Interviewer: The target is a calponin-homology (CH) domain-containing protein from Euthyneura, and the binder is a nanobody. What chemical problem does this site pose?

Designer: It is mixed. Helices present a greasy patch of phenylalanine, methionine, proline and tryptophan, with glutamate and lysine close by, and the neighbouring loops are mostly polar. A binder has to cover the grease while giving the polar groups suitable partners. Everything we discuss, shapes and rankings alike, is computed by a structure prediction model, and no experiment has tested it.

Interviewer: Here are the two chains, each numbered sequentially from its first residue, so the nanobody doesn't follow an antibody scheme.
Target sequence: MAENRAKKSGLGADIEKKLEYRYDQEEAAGTMTAVMNWVNAVTAGEHEPIANQSQKELHRALRDGVMLCKLINKLLASEGKNKVSFQKKVASPFVAMGNIESYNKGAAEYGLSKEFLFQSGDLWEGRKGPFLNVINGIHSLGFLANSKGFQPAYTGQQTKLLDLE
Starting nanobody: EVQLVESGGGLVQPGGSLRLSCAASDYNVSVKPNGWYRQAPGKGREFVAAISSTGHTMYADSVKGRFTISRDNSKNTVYLQMNSLRAEDTAVYYCAAGQFVNIDEEYWGQGTQVTVSS

A model of the two together, with the target as the first chain:
């Protein structure tokens, strides 16, 4: 049977639901806990820690891009590379968008592949499906940092990603 | 110096449309995020819309589906298309320049008045 594309919900809704399912699978596998622990460890003493691994708390803690910029700046500094600029006082989505773009530029400079950079809306809006892109980005960054010998090491499990095609 | 000049405001009836323009000088609209804010009388400044350097957009919930931010890099200009205007959209609209390394430094135009009334 050919795949049914004529459902009234549309193709975009189907894709987002698949991402939500994959989010739940990764959470059950412990990925969000590993991400939280690593981000907290790398930014220890410089940022309020993420309190738990729930999607709501990860969104609250990461949403303004500040913690992510601090994270990538630790990684860049470990290689003697220039830090990215960011705004610590985030009064609007506009400022957060700027911080997230700075994080992405820093992650690319550190060597993270383009497919693991996420869009500002994936983080800011907090929808569960798109938020998986944020988690996968940090997860992949952790493995990249491990490959470079960065400490503290990321302890997430390398999982086989399902092809969405 | 970064300069932002808003235009396109005016008086319009509810349900009408306006297109605001923000012409930038000494600032390249393609390399940093650009945004629109508004301020109604007696209220604080409210975020309206933003466009990233890669063209990704974000909107305040109050304008989502009615307003569209866009950018023309060849004219170094950012636009806000406002459709289905309502009385609560009445405000001075400001264009904002992207994030800069100076903490707490923001660049704003002088604003353009939008008035939605019968």
């Amino acid at each position: 049977m050919a795949e049914n594309r004529a459902k009234k919900s549309g193709l975009g809704a189907d894709i987002e639901k698949k991402l939500e399912y994959r989010y739940d699978q990764e959470e059950a596998a412990g990925t969000m806990t590993a991400v939280m622990n690593w981000v907290n460890a790398v930014t220890a003493g410089e940022h309020e820690p993420i309190a738990n691994q729930s999607q709501k708390e990860l969104h609250r803690a990461l949403r303004d891009g500040v913690m992510l910029c601090k994270l990538i700046n630790k990684l860049l500094a470990s290689e003697g590379k220039n830090k990215v600029s960011f705004q610590k006082k985030v009064a609007s989505p506009f400022v957060a968008m700027g911080n997230i773009e700075s994080y992405n530029k820093g992650a690319a400079e550190y060597g993270l592949s383009k497919e693991f950079l996420f869009q500002s809306g994936d983080l800011w809006e907090g929808r569960k499906g798109p938020f998986l892109n944020v988690i996968n980005g940090i997860h992949s960054l952790g493995f990249l940092a491990n490959s470079k010998g960065f400490q503290p090491a990321y302890t997430g499990q390398q999982t086989k990603l399902l092809d969405l095609e | 110096e970064v300069q932002l000049v808003e235009s396109g405001g005016g008086l319009v009836q509810p349900g009408g449309s306006l297109r605001l323009s923000c012409a930038a000088s000494d600032y390249n609209v393609s390399v940093k995020p650009n945004g629109w804010y508004r301020q109604a009388p007696g209220k604080g400044r409210e975020f309206v819309a933003a466009i990233s350097s890669t063209g990704h957009t974000m909107y305040a919930d109050s304008v989502k589906g009615r307003f569209t931010i866009s950018r023309d890099n060849s004219k170094n200009t950012v636009y806000l298309q406002m459709n289905s205007l309502r009385a609560e959209d009445t405000a001075v609209y400001y264009c904002a320049a992207g994030q800069f390394v100076n903490i707490d430094e923001e660049y704003w135009g002088q604003g353009t008045q939008v008035t939605v009334s019968s």

Interviewer: The first step pairs N34->V in CDR1 with N102->D in CDR3. What happens?

Designer: The pair ranks better and becomes the working design. The contacts hardly explain it: residue 34 only grazes the target's F94 before and after, and residue 102 has no steady contact either way. The two substitutions came together, so neither earns the credit alone.

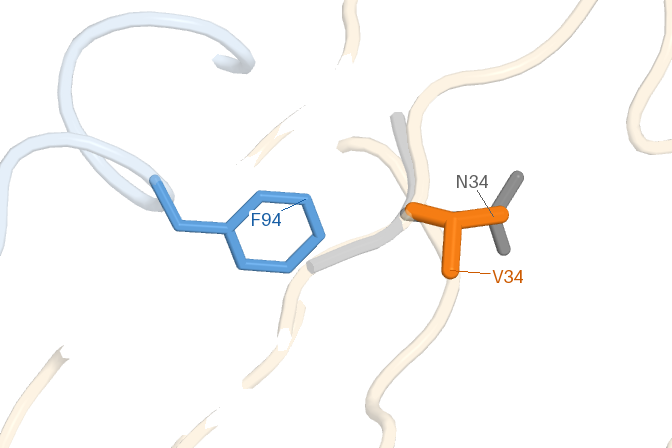
Close-up of N34->V beside the target's F94, with the old side chain gray, the new one orange and the target blue. Here and below, any dashes link polar atoms that lie close in one sampled model; some don't hold up in repeat predictions, and the text doesn't count them.

Interviewer: Next come G35->M in CDR1, H56->Y in CDR2 and Q99->S in CDR3.

Designer: Together they rank far worse, so the working design stays. Before the change, all three binder residues touch the target only lightly: G35 at F94, H56 at M97, Q99 around G98, E101 and S102. Afterwards the model settles on no reliable placement, so there are no new contacts to read. Two of the three side chains grow, and crowding is a possible cause, but the step can't say which one matters.

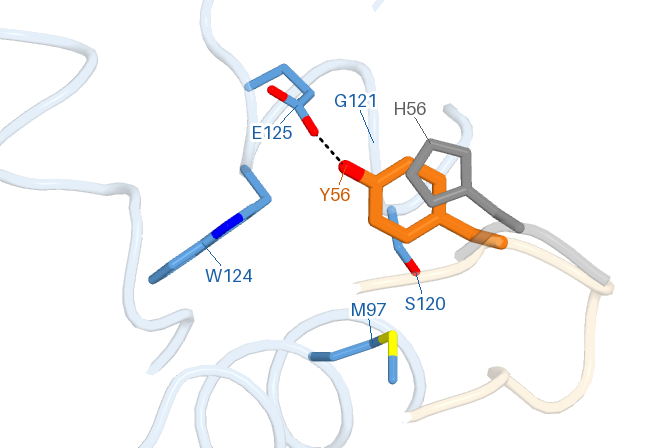
Close-up of H56->Y, with the target's M97, S120, G121, W124 and E125.

Interviewer: What about A50->V in CDR2 with A96->V and I103->E in CDR3?

Designer: This trio is expected to hurt badly, and it is not carried forward. In the working design, the binder's A50 sits against the target's F94 and M97, and A96 rests on F94, while I103 has no steady contact. With the substitutions, the predicted complex is no longer trustworthy. Valine is bulkier than alanine, which may be too much at two close contacts, but the new charge at 103 could also contribute.

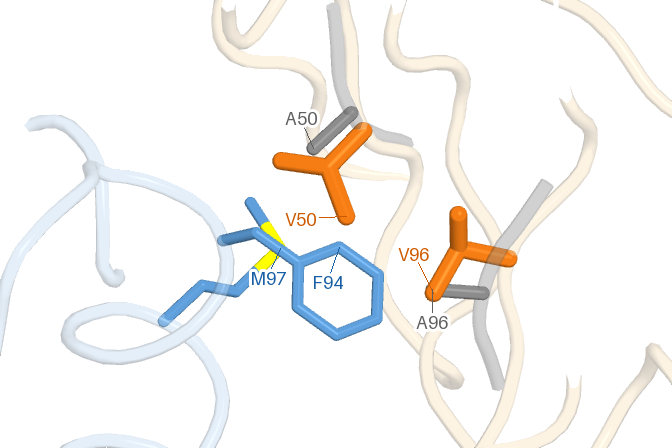
Close-up of A50->V and A96->V, with the target's F94 and M97.

Interviewer: Now a single substitution in CDR1, P33->R.

Designer: It ranks worse, and the working design keeps its proline. P33 lies against the target's F94, a greasy contact. The arginine version has no dependable pose, so its contacts can't be described. A likely reason is that a long, charged side chain is a poor trade for a compact nonpolar one beside a phenylalanine.

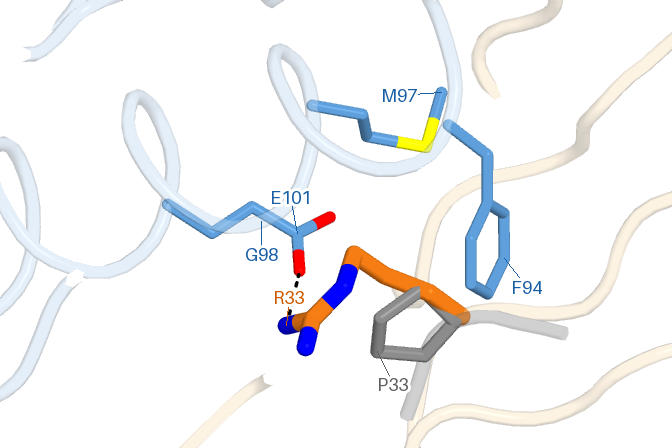
Close-up of P33->R, with the target's F94, M97, G98 and E101.

Interviewer: M58->I in CDR2 then arrives with V101->N and I103->F in CDR3.

Designer: That set ranks better and becomes the new working design. Residue 58 stays on the target's M97, S120 and W124, and as isoleucine it also reaches G121. N101 now brushes S85 and F86, while F103 has no steady contact. Nearby, the binder's unchanged F100 gains a backbone-to-backbone hydrogen bond with F86 and packs against F94. The improvement belongs to the set until something separates its members.

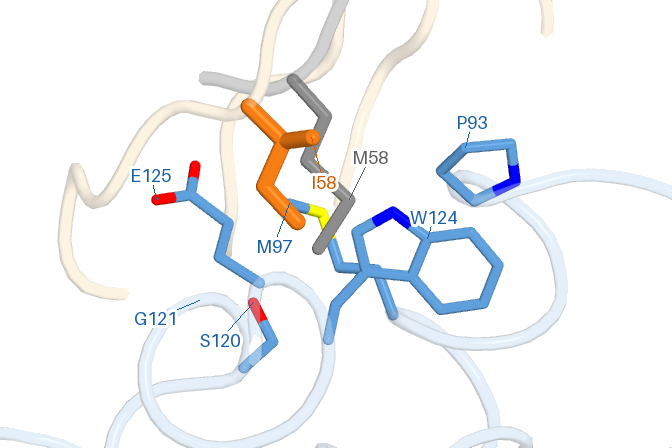
Close-up of M58->I, with the target's P93, M97, S120, G121, W124 and E125.

Interviewer: Does the site take larger aromatics? The step is A50->F in CDR2 with F100->W in CDR3.

Designer: The prediction says no: the pair ranks far worse and is dropped. A50 had been packed on the target's M97. F100 had been lying over Q87, F94 and G98, with its backbone bonded to F86. No confident arrangement survives the change. Both new side chains are larger, so lack of room is a fair inference, though the blame can't be divided.

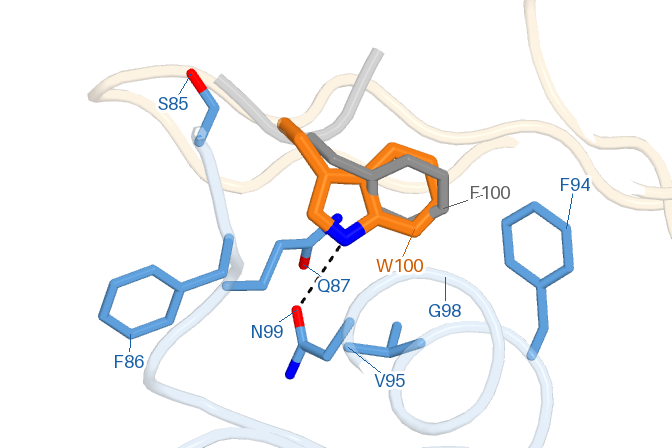
Close-up of F100->W, with the target's S85, F86, Q87, F94, V95, G98 and N99.

Interviewer: A50->F returns, this time with S53->L in CDR2 and G98->T in CDR3.

Designer: Again the outcome is far worse, and the working design holds. Besides A50's contact with the target's M97, this step disturbs S53, which hydrogen-bonds to E101 through both its backbone and its side chain. Leucine's side chain can't make such a bond. The binder's G98 only grazes F94. The variant has no reliable pose, so which substitution does the damage remains open.

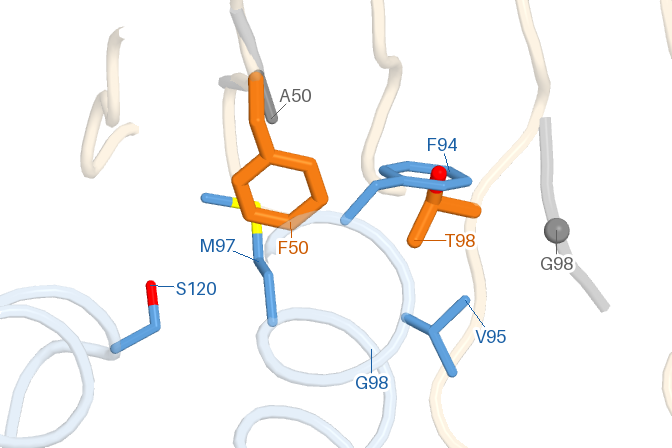
Close-up of A50->F and G98->T laid onto the earlier design's pose, with the target's F94, V95, M97, G98 and S120.

Interviewer: Then P33->R in CDR1, I58->M in CDR2 and F100->V in CDR3.

Designer: Far worse once more, so nothing is kept, but this time the contacts can be read. R33 stays on the target's F94 and M97, adds G98, and hydrogen-bonds to the backbone of F94. M58 still covers M97, S120 and W124, swapping G121 for P93. V100 loses all steady contact, including the backbone link to F86, while F103 moves onto F86, Q87 and G98. Losing a large aromatic at 100 may matter most, but three changes at once can't prove it.

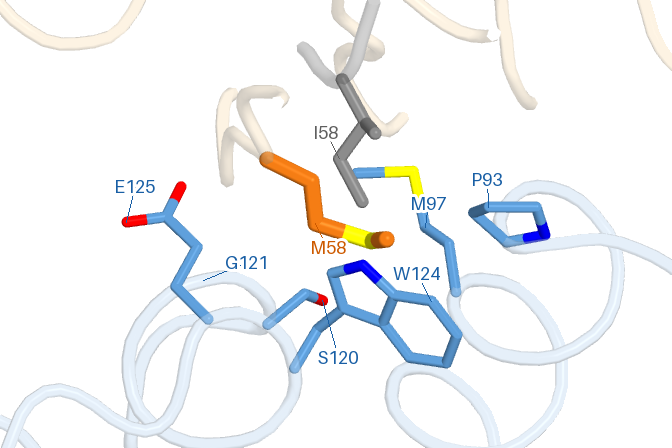
Close-up of I58->M, with the target's P93, M97, S120, G121, W124 and E125.

Interviewer: How about two arginines in CDR2, A50->R and S52->R, alongside F100->W in CDR3?

Designer: The combination is expected to hurt a great deal, and the working design is unchanged. A50 and S52 are small residues that both pack on the target's M97, and F100 holds its place over Q87, F94 and G98. The model offers no confident pose for the variant. Two bulky positive charges beside a methionine look unfavorable, though the tryptophan is also a suspect.

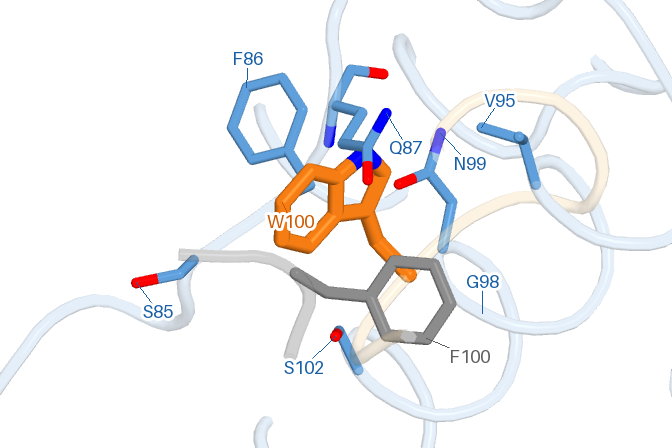
Close-up of F100->W laid onto the earlier design's pose, with the target's S85, F86, Q87, V95, G98, N99 and S102.

Interviewer: Next are V31->D in CDR1, T54->L in CDR2 and E105->Y in CDR3.

Designer: This trio ranks worse, so it goes no further. D31 gains a backbone hydrogen bond to the target's K105, where V31 only grazed it. Residues 54 and 105 keep their faint touches on E101 and Q87. Elsewhere, H56 picks up a bond to the backbone of S120, but F100 loses its backbone link to F86 and I58 leaves G121. Those losses may outweigh the gains, but the contacts don't settle it.

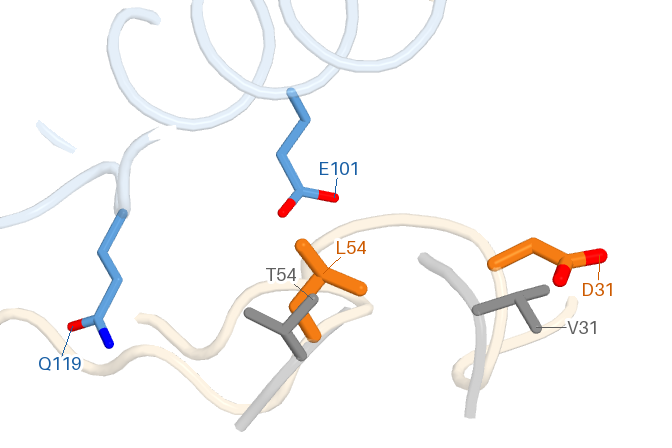
Close-up of V31->D and T54->L, with the target's E101 and Q119.

Interviewer: A single CDR2 substitution follows: H56->S.

Designer: It ranks far better and becomes the working design. Histidine had packed on the target's Q119. Serine keeps that contact, and its side chain also hydrogen-bonds to the backbone of S120. The binder's D104 gains a bond to Q87, while I58 gives up G121. The inference is that a small polar side chain suits this polar loop better than a ring.

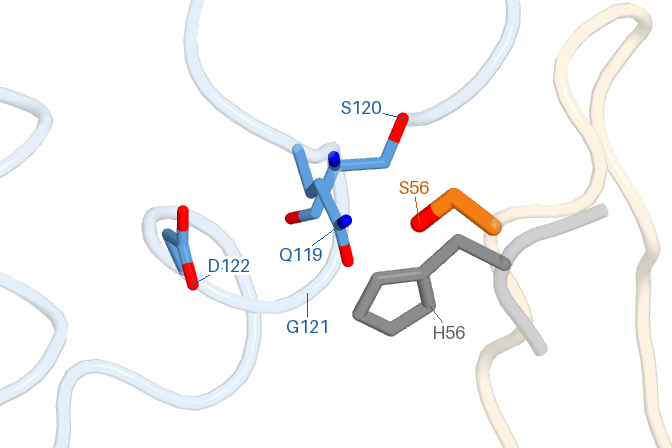
Close-up of H56->S, with the target's Q119, S120, G121 and D122.

Interviewer: And T54->S, also in CDR2?

Designer: It makes next to no difference, so the working design keeps threonine. Either residue just grazes the target's E101. Both are small and carry a hydroxyl, so a neutral result is unsurprising.

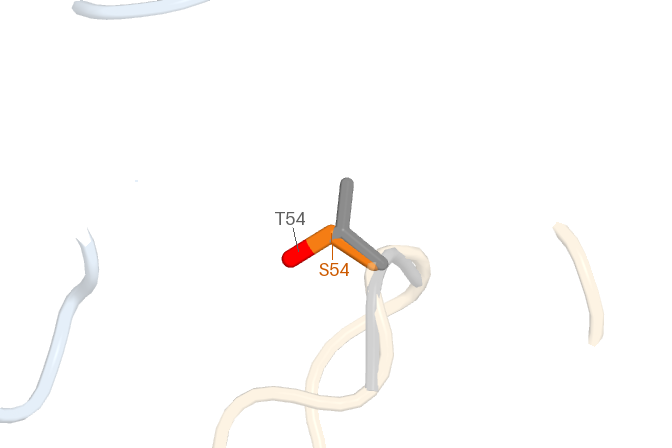
Close-up of T54->S, where no target residue is close enough to be drawn.

Interviewer: I58->M now comes alone.

Designer: On its own it ranks far worse, so isoleucine stays. That isolates a preference the earlier sets could only suggest. Methionine still covers the target's M97, S120 and W124 and even adds P93, so its own contacts don't explain the drop. The losses lie elsewhere: V31's backbone bond to K105, P33's contact with E101, and S56's bond to the backbone of S120. T54 gains a bond to Q119. Both side chains are greasy, so greasiness alone isn't the test.

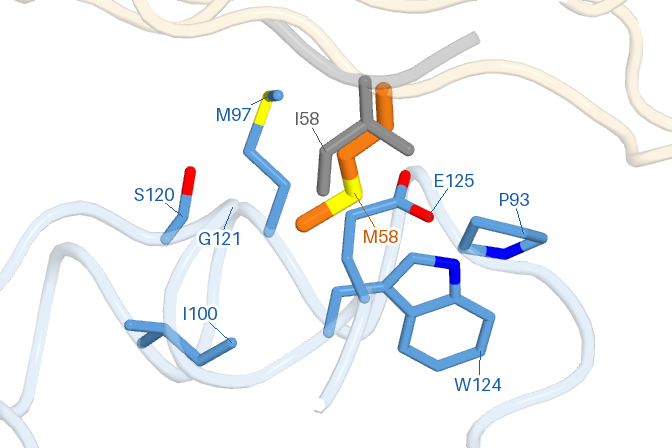
Close-up of I58->M, with the target's P93, M97, I100, S120, G121, W124 and E125.

Interviewer: Back in CDR3, what does D102->Y do?

Designer: It ranks worse and is left out. D102 lightly touches the target's F86 and K88, while Y102 only brushes S85. The same three contacts made by V31, P33 and S56 vanish here too, and T54 again bonds to Q119. Giving up a negative charge near a lysine may contribute.

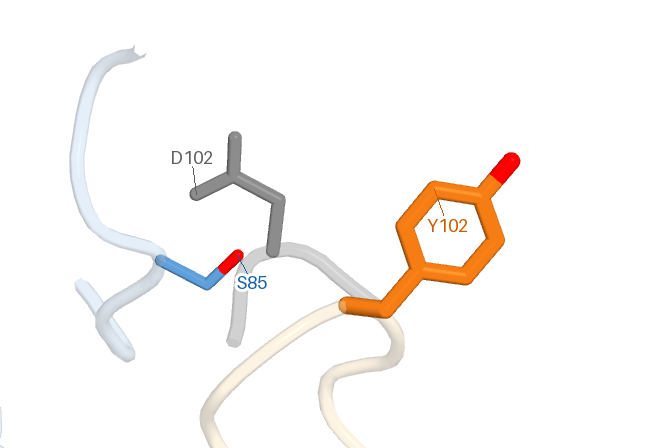
Close-up of D102->Y, with the old binder laid onto the new pose and the target's S85.

Interviewer: Would a different nonpolar residue serve in CDR1, as in P33->V?

Designer: Valine ranks worse, and proline remains. V33 still packs on the target's F94 and M97 but no longer reaches E101. S53 loses its backbone bond to E101, V31 loses K105, and Y37 leaves S92. New contacts appear, including K32 bonding to S102 and T54 to E101, yet they don't compensate in the ranking. Being nonpolar is evidently not enough here.

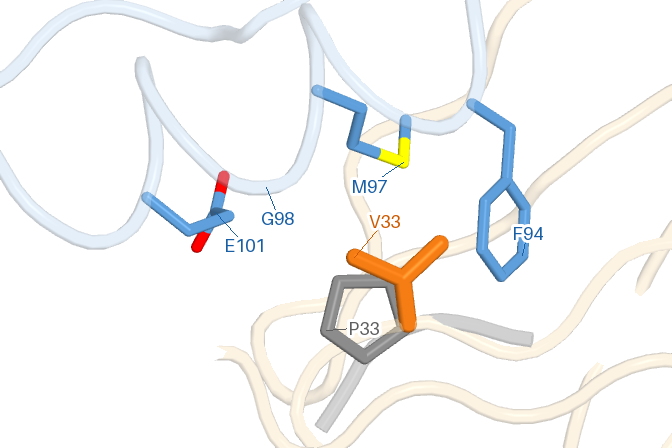
Close-up of P33->V, with the target's F94, M97, G98 and E101.

Interviewer: And A96->Y in CDR3?

Designer: It is expected to hurt severely, so the alanine stays. Tyrosine still packs on the target's F94, and I58 gains P93, but V31, P33 and Y37 lose their contacts with K105, E101 and S92. The likely reason is size: a large ring replaces a very small side chain.

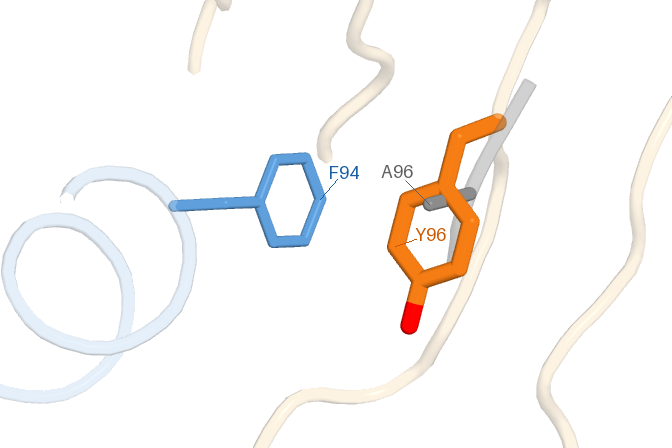
Close-up of A96->Y, with the target's F94.

Interviewer: What of T57->V in CDR2?

Designer: The ranking is about level, and the working design doesn't change. Threonine and valine are similar in size, and each only grazes the target's M97, so swapping a hydroxyl for a methyl has little to act on.

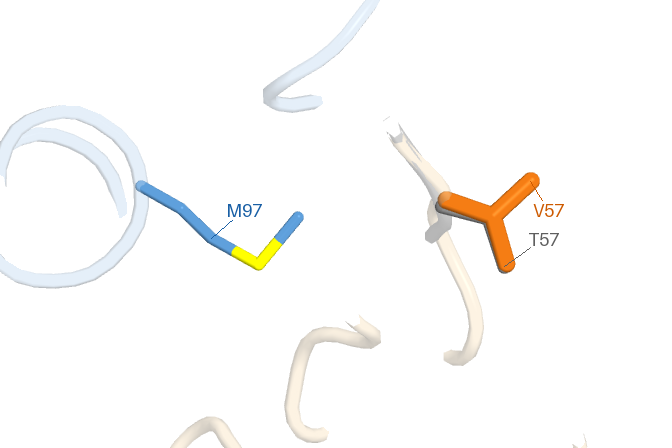
Close-up of T57->V, with the target's M97.

Interviewer: Which sequence is the overall best, and how does it compare with the start?

Designer: It is the one reached with H56->S, which also carries N34->V, M58->I, V101->N, N102->D and I103->F. It ranks far better than the starting design, with a confident predicted interface.
Best design: EVQLVESGGGLVQPGGSLRLSCAASDYNVSVKPVGWYRQAPGKGREFVAAISSTGSTIYADSVKGRFTISRDNSKNTVYLQMNSLRAEDTAVYYCAAGQFNDFDEEYWGQGTQVTVSS

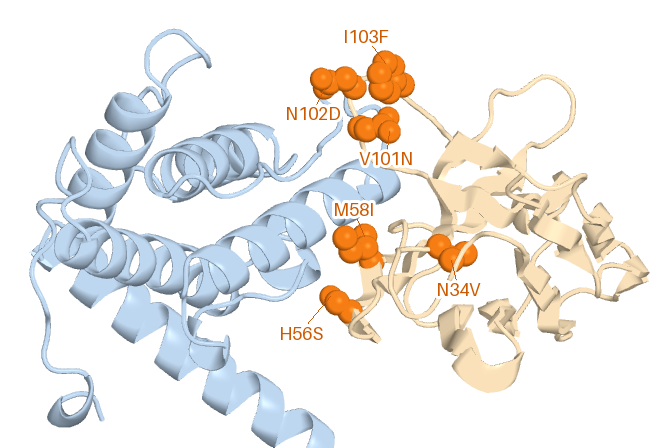
The whole final complex, with the target pale blue, the binder pale orange and the side chains that differ from the start shown as orange spheres.

Interviewer: What, then, does this target want from a binder?

Designer: The predictions favor a snug, greasy center with small polar groups around it. At the center, P33 covers the target's F94, M97 and E101, and both arginine and valine rank worse there. Isoleucine at 58, over M97, S120 and W124, is preferred to methionine. Alanine is favored at 96, where tyrosine alone hurts badly. Alanine at 50 also looks best, since valine, phenylalanine and arginine all fail, though always in company. F100, on F94, V95 and G98 with a backbone bond to F86, appears worth keeping, with the same caution about tryptophan and valine.

Around that center, serine at 56 is the clearest gain, meeting Q119 and the backbone of S120. S53 bonds to E101, K64 forms a salt bridge with E125, and D104 bonds to Q87; of these, only S53 was varied, and only within a set. Aspartate is favored over tyrosine at 102. Positions 54 and 57 tolerate close relatives. What to avoid, as far as these predictions go, is bulk at the small contact positions, and the assumption that a new contact always means a better design.